The target is an ABM domain-containing protein from Flavobacteriia. Its site centres on a helix bearing charged, amide and hydrophobic side chains, and the binder was an antibody Fv.

Target sequence: MFVRIVKMSFQPEKIEEFLNNFNSKKEFIRNSPGCRLLELYRDKTNPDIFFTYSYWDTEQDLENYRSSDLFKGVWAQTKALFNAKPLAWSVDKVDSLK

Starting Fv: VH: EVQLQQSGAEIVRSGASVKLSCAASGFTLGNYAAHWVKQRPEQGLEWIGWIFPAFGLTAYAPKFQGKATMTADTSSNTAYLQLSRLTSEDTAVYFCNGRSYLEGGGVLDYWGQGTTLTVSS VL: DVLMTQTPLSLPVSLGDQASISCRSSQSLLNSDGENYLEWYLQKPGQSPKLLIYKASNRFSGVPDRFSGSGSGTDFTLKISRVEAEDLGVYYCFQRLHTNRTFGGGTKLEIK

Predicted starting complex, target first:
Amino acid sequence: MFVRIVKMSFQPEKIEEFLNNFNSKKEFIRNSPGCRLLELYRDKTNPDIFFTYSYWDTEQDLENYRSSDLFKGVWAQTKALFNAKPLAWSVDKVDSLK
Amino acid sequence: EVQLQQSGAEIVRSGASVKLSCAASGFTLGNYAAHWVKQRPEQGLEWIGWIFPAFGLTAYAPKFQGKATMTADTSSNTAYLQLSRLTSEDTAVYFCNGRSYLEGGGVLDYWGQGTTLTVSS
Amino acid sequence: DVLMTQTPLSLPVSLGDQASISCRSSQSLLNSDGENYLEWYLQKPGQSPKLLIYKASNRFSGVPDRFSGSGSGTDFTLKISRVEAEDLGVYYCFQRLHTNRTFGGGTKLEIK
């Protein structure tokens, strides 16, 4: 299991549309094979910046999702709303405290 | 059968506050952005802002910063507009508007019937 | 703020006439996705606004095909090919591209 982090920065006027698109797709994304968690974060300082934080069983599961019609549709809608190039990381959980 | 039902007409004294409501039926308001629009007597339309109830996120027109506060209660499927320090300039009809975006590029767009606010001196 | 200027302010017509309403914005409404974020609304007396056109040229569900929108950037037009009695009222353009959304001042379509 590893973590996928995506940083997105939106045109301020497009945040409403982004939220609508994410809200309509979030359960389908969460239910993708190998997905164990999906969270959306907003930067506390810059309200244009959002992050998704997701758990995936394997890198192949993430790649299967990223090759799916679901992802292609979600990404096509979402990237038109950016004001800067998105960044993404696939990371191992090194430590976790409750 | 989709409907946005707004609260009844209000007469309120200058300097007071008022809270207007917009209740959704036939759809889940949390899946929509709720917009508020002001129309003074015999004048055009003015956009106040939006709230996205599922996430509690808002945006306001600069003119309404500090005047208007938008909230929502997803459990009652209702959006609210609070107006503070009322003046005669706040006498208007206030509309709520539910907006959602479809995958194919289309939109969903629903309007409440409007609430008349009268500010008396 | 984006200023939206509608012309004419009043448009007297006879039933069956073609009507044309202009909206000019002080800033471009063309987004990087190639779409213009301009909408047209009709408000009848005592009623809430009703969406007619979104993204400059797309008819909203249930809107008759006698309504058509056109234009790009800063100049937009709403046309009604044959005016009917139910088309009378005030038409507003509305921009949704910029953070502070703004309406035009309105155009009253009325009988001569």

Residues are numbered sequentially along each chain. At the start, heavy-chain aromatics surrounded target Leu19, while light-chain Arg96 and Arg101 formed salt bridges with target Glu16. All structures and binding effects here are model predictions, and experiments might show otherwise.

## Mutant 1

Heavy-chain Glu103→Asp was paired with light-chain Leu97→Phe. The glutamate had formed a salt bridge with target Lys25, and the leucine had grazed target Glu13. This mutant was predicted to perform better than the start and became the working design. Asp103 kept the bridge, and Phe97 lay against target Lys14. Either the shorter acid or the larger hydrophobic surface could have helped.

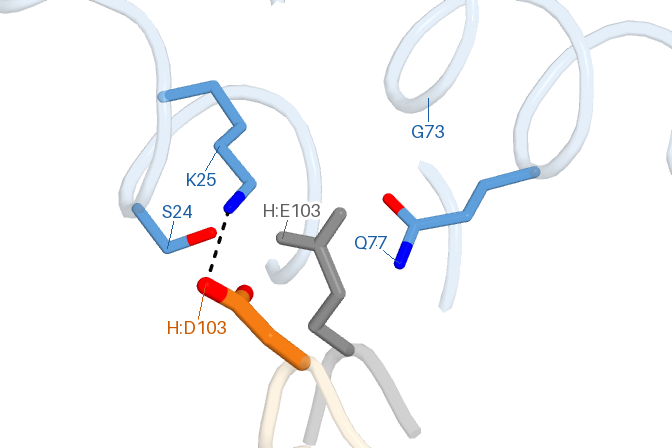
Heavy-chain Glu103→Asp (old side chain gray, new orange), with target Ser24, Lys25, Gly73 and Gln77 in blue. Only one of the repeated predictions is pictured each time, with dashes for its possible hydrogen bonds; the text follows the consensus of the predictions, so the two can differ.

## Mutant 2

Heavy-chain Arg99→Val came with light-chain Phe97→Pro. The arginine had brushed target Glu16 and Asn20, while the phenylalanine had rested on target Lys14. Carrying both, the binder was expected to attach less firmly, and they were dropped. Val99 made no lasting contact, Pro97 scarcely reached target Glu13, and heavy-chain Tyr101 lost contacts with target Glu17 and Asn20, suggesting a disturbed loop.

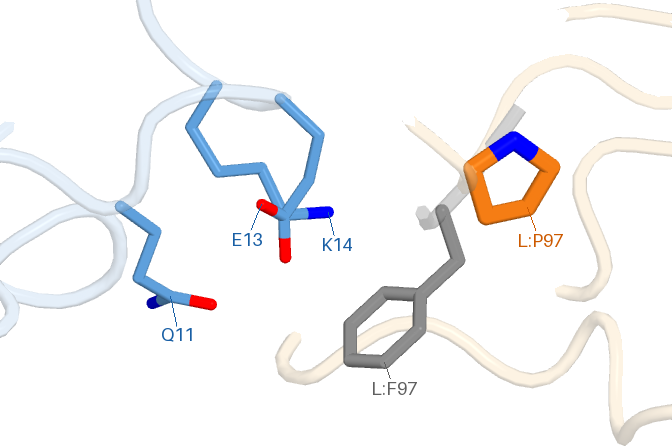
Light-chain Phe97→Pro, with target Gln11, Glu13 and Lys14.

## Mutant 3

Light-chain Ser32→Lys replaced a residue that had just reached target Ala80. Modelling suggested that the binder gained affinity, and the lysine was kept. It packed against target Gln11, while light-chain Asp33 and Glu35 formed salt bridges with target Lys14 and light-chain Asn31 hydrogen-bonded to target Glu13. This closer engagement of the loop probably outweighed losses elsewhere, including the bridge to target Lys25.

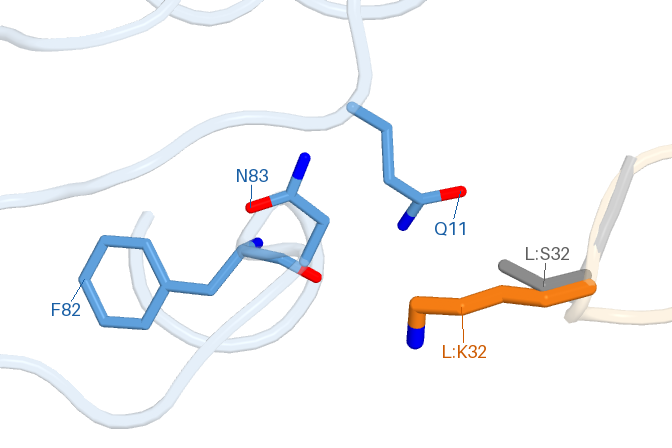
Light-chain Ser32→Lys, with the old binder laid onto the new pose beside target Gln11, Phe82 and Asn83.

## Mutant 4

Heavy-chain Leu57→Ile accompanied light-chain Tyr37→Leu. The leucine had touched target Leu19, and the tyrosine target Glu13 and Lys14. The mutant was predicted to outperform the working design and replaced it. Ile57 still met Leu19, Leu37 retained only Glu13, and heavy-chain Trp50 gained a hydrogen bond to target Glu16. Target Lys14 lost a salt bridge and lay near the like-charged light-chain Lys55, so the contacts did not clearly explain the gain.

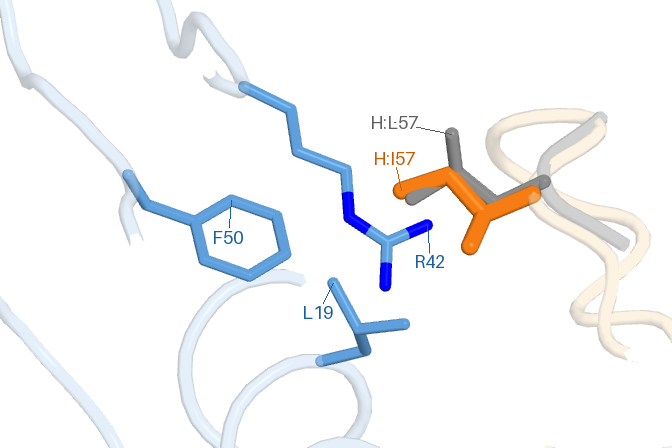
Heavy-chain Leu57→Ile, with target Leu19, Arg42 and Phe50.

## Mutant 5

Light-chain Lys32→Tyr altered the side chain lying against target Gln11. With tyrosine, the binder was expected to hold less firmly, so lysine stayed. The ring only skimmed Gln11, suggesting that a flexible, positive side chain fitted this edge better.

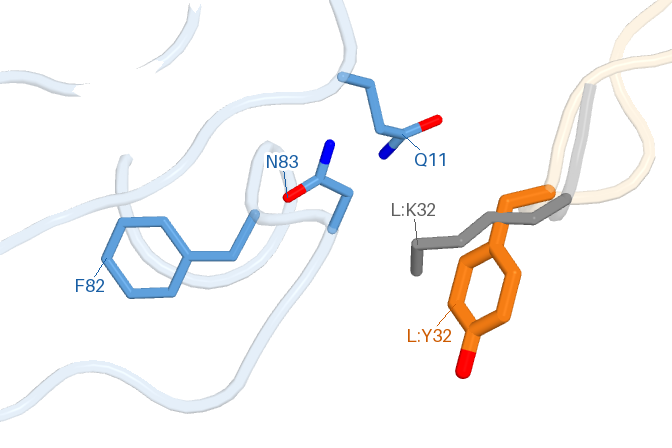
Light-chain Lys32→Tyr, with target Gln11, Phe82 and Asn83.

## Mutant 6

Heavy-chain Gly30→Ser was combined with light-chain Asp33→Asn. The glycine backbone had hydrogen-bonded to target Asn23, and the aspartate to target Gln11. Modelled affinity rose, and both replacements were carried forward. Ser30 preserved its bond, while Asn33 switched to the backbone of target Ala80. An amide can donate a hydrogen bond to a carbonyl where a carboxylate cannot, a plausible advantage, although neither replacement was tested alone.

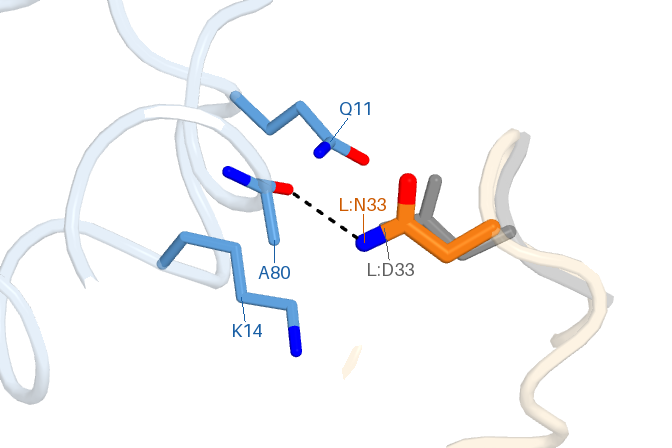
Light-chain Asp33→Asn, with target Gln11, Lys14 and Ala80.

## Mutant 7

Heavy-chain Trp50→Asn came with light-chain Asn31→Tyr. The tryptophan had covered target Glu16 and Leu19 and hydrogen-bonded to Glu16, while the asparagine had bonded to target Glu13. Predicted performance fell far below the working design, and both were discarded. Asn50 kept the bond but lost the packing. Tyr31 lay across target Gln11, Glu13 and Lys14 and took over the bond to target Ala80. Lost hydrophobic cover, a rearranged light-chain loop, or both may have been responsible.

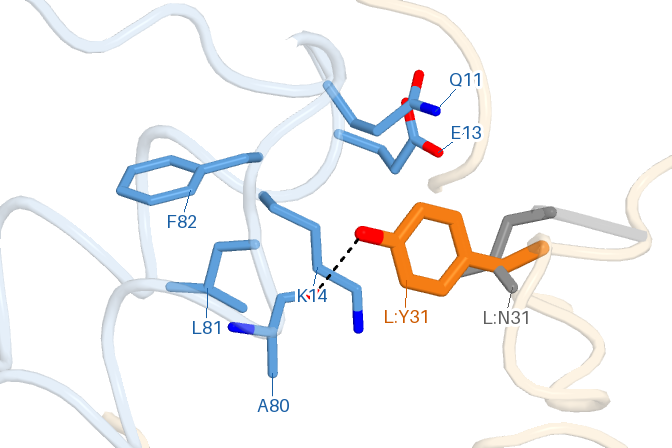
Light-chain Asn31→Tyr, with target Gln11, Glu13, Lys14 and Ala80.

## Mutant 8

Heavy-chain Ser100→Gly was paired with light-chain Leu37→Met. The serine had hydrogen-bonded to target Asn20, and the leucine had rested on target Glu13. The binder was expected to attach about as firmly, and neither was adopted. Methionine maintained the packing while glycine lost the bond, which therefore seemed dispensable.

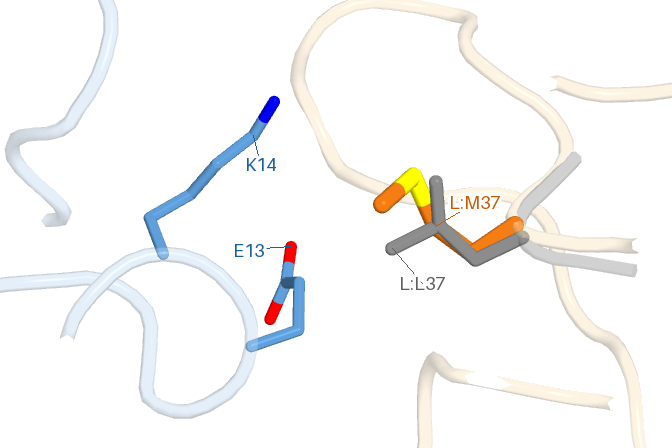
Light-chain Leu37→Met, with target Glu13 and Lys14.

## Mutant 9

The heavy chain received Ser30→Asn and Ala33→His. The serine backbone had bonded to target Asn23, and the alanine had touched target Glu16. Modelling suggested that affinity was roughly retained, and the working design stood. Asn30 kept its bond. His33 added one to the Glu16 backbone, but heavy-chain Trp50 lost its bond to that residue, perhaps an even trade.

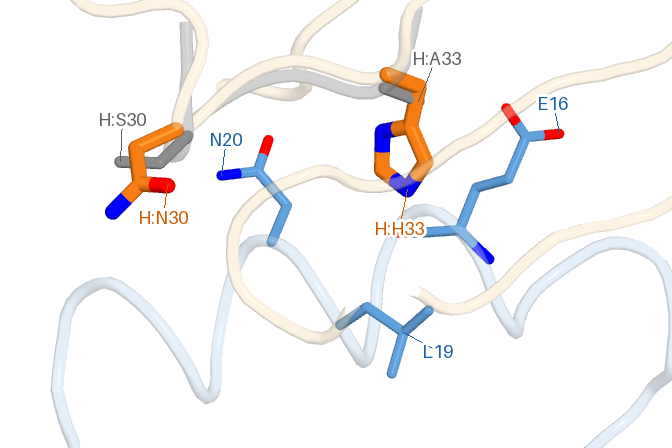
Heavy-chain Ala33→His and Ser30→Asn, with target Glu16, Leu19 and Asn20.

## Mutant 10

Heavy-chain Phe52→Tyr added a hydroxyl to the ring covering target Leu19, Asn20 and Asn23. The mutant was predicted to perform on par with the working design and was not kept. The packing persisted and a hydrogen bond to Asn20 appeared, possibly only repaying the cost of removing water from the hydroxyl.

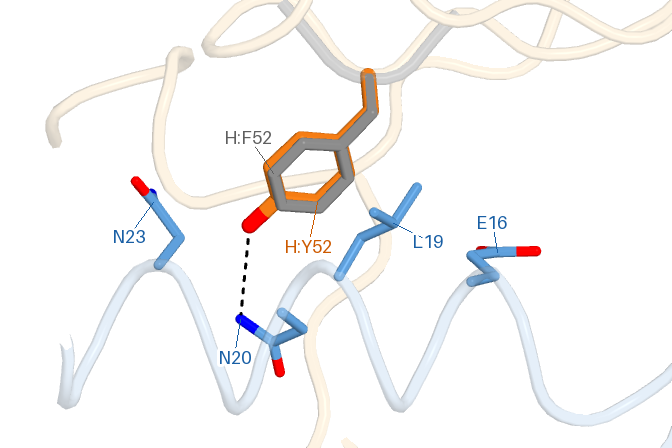
Heavy-chain Phe52→Tyr, with target Glu16, Leu19, Asn20 and Asn23.

## Mutant 11

Light-chain Phe97→Leu restored the starting residue where the ring had come to rest on target Glu13. Attachment was expected to be about equally firm, and phenylalanine stayed. Leucine made the same contact, so an aromatic ring appeared unnecessary in this background.

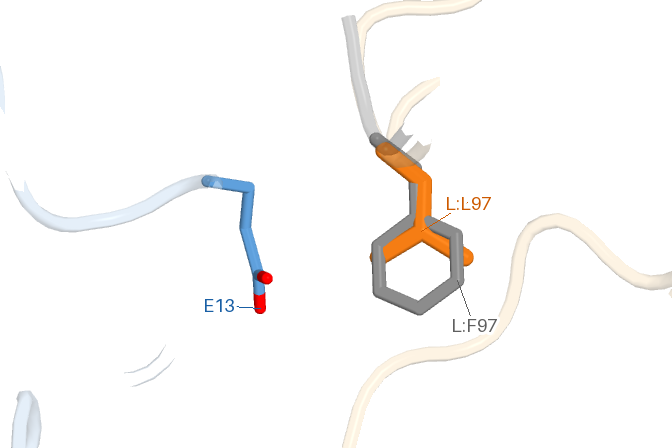
Light-chain Phe97→Leu, with target Glu13.

## Mutant 12

Light-chain Arg96→Lys changed a salt-bridge partner of target Glu16. Modelled affinity held about level, and arginine was retained. Lysine lost the bridge and only brushed target Glu13. The remaining bridge from light-chain Arg101, plus a regained one between heavy-chain Asp103 and target Lys25, may have compensated.

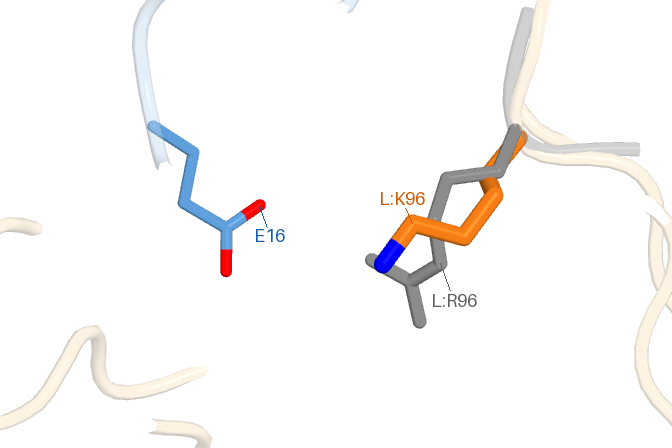
Light-chain Arg96→Lys, with target Glu16.

## Mutant 13

The heavy chain received Phe52→Met and Tyr101→Arg. The phenylalanine had covered target Leu19, Asn20 and Asn23, while the tyrosine had lain on target Glu16 and Glu17, its backbone bonded to Asn20. The mutant was predicted to perform far worse and was rejected. Met52 reached only Glu16 and Leu19, and Arg101 formed a salt bridge with Glu17. That charge pair apparently could not replace the broad contact of the rings.

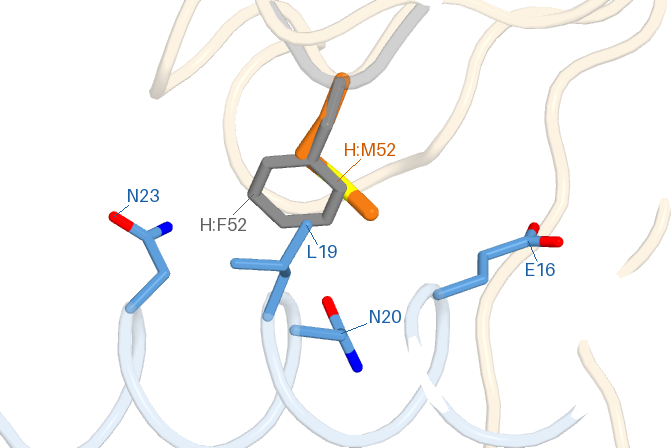
Heavy-chain Phe52→Met, with target Glu16, Leu19, Asn20 and Asn23.

## Mutant 14

Heavy-chain Arg99→Tyr accompanied light-chain Leu37→Val. The arginine had grazed target Glu16, and the leucine had packed against target Glu13. The binder was expected to attach less firmly, and neither was kept. Tyr99 remained marginal, and Val37 hardly reached Glu13. Valine may have been too short, or arginine may have supported its own loop.

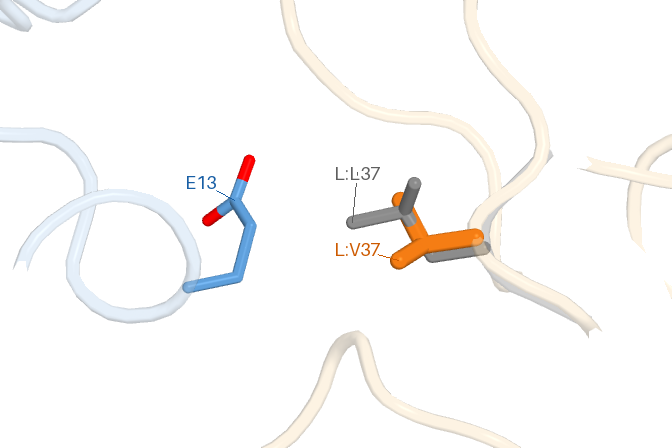
Light-chain Leu37→Val, with target Glu13.

## Mutant 15

Heavy-chain Phe55→Trp was combined with light-chain Asn31→Tyr. The phenylalanine had contacted target Leu19, Phe22 and Asn23, and the asparagine had bonded to target Glu13. Modelling suggested a loss of affinity, and both were dropped. Trp55 no longer met Phe22, Tyr31 exchanged the Glu13 bond for one to target Ala80, and light-chain Lys32 lost contacts with target Gln11 and Asn83. Either larger side chain could have fitted poorly.

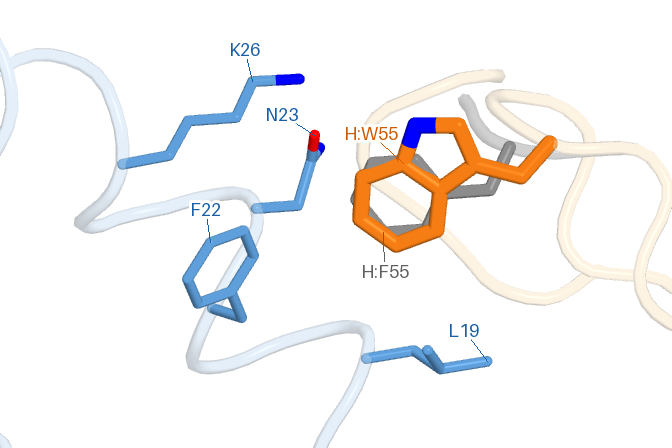
Heavy-chain Phe55→Trp, with target Leu19, Phe22, Asn23 and Lys26.

## Mutant 16

Heavy-chain Ile57→Leu restored the original residue at a contact with target Leu19. Predicted performance was on par with the working design, which kept isoleucine. Leucine packed similarly, although light-chain Arg96 lost its bridge to target Glu16. This near equivalence hinted that light-chain Tyr37→Leu had supplied the gain in mutant 4.

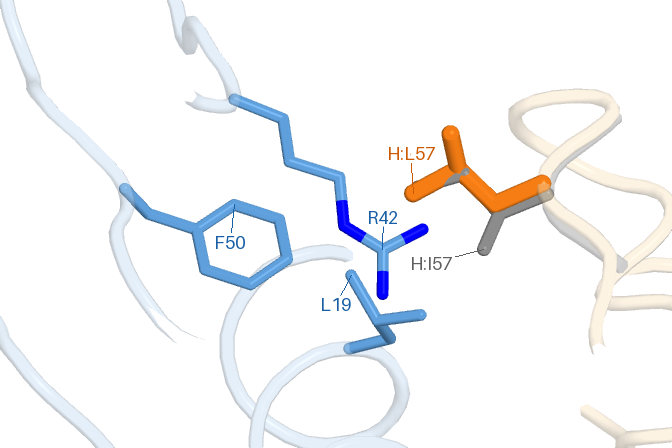
Heavy-chain Ile57→Leu, with target Leu19, Arg42 and Phe50.

## What the target wants

The best design was mutant 6, predicted to bind far better than the start, with a confidently modelled interface. It carried heavy-chain Gly30→Ser, Leu57→Ile and Glu103→Asp, and light-chain Ser32→Lys, Asp33→Asn, Tyr37→Leu and Leu97→Phe.

Final Fv: VH: EVQLQQSGAEIVRSGASVKLSCAASGFTLSNYAAHWVKQRPEQGLEWIGWIFPAFGITAYAPKFQGKATMTADTSSNTAYLQLSRLTSEDTAVYFCNGRSYLDGGGVLDYWGQGTTLTVSS VL: DVLMTQTPLSLPVSLGDQASISCRSSQSLLNKNGENLLEWYLQKPGQSPKLLIYKASNRFSGVPDRFSGSGSGTDFTLKISRVEAEDLGVYYCFQRFHTNRTFGGGTKLEIK

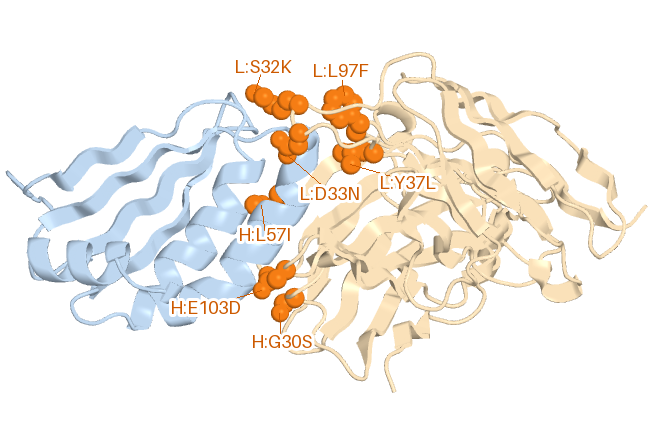
The final complex, with the target pale blue, the binder pale orange and side chains that differ from the start as orange spheres.

The predictions favored an aromatic core of heavy-chain Trp50, Phe52 or Tyr52, Phe55 and Tyr101 over the target helix from Glu16 to Asn23. Target Glu16 was also met by heavy-chain His35 and light-chain Arg96 and Arg101, although the Arg96 bridge seemed expendable.

On the light chain, they favored lysine at 32, the only gain isolated by a single replacement. Around it sat small amides at 31 and 33, an acid at 35 facing target Lys14, and leucine or methionine at 37. Light-chain 97 accepted leucine or phenylalanine, and heavy-chain 57 leucine or isoleucine.

They disfavored mutants that removed core rings, enlarged heavy-chain Phe55 or replaced heavy-chain Arg99, and those with light-chain Tyr31, Val37 or Pro97. All of these came in pairs, so individual blame remained uncertain. Overall, preserving close packing appeared to matter more for predicted affinity than adding an isolated hydrogen bond or salt bridge.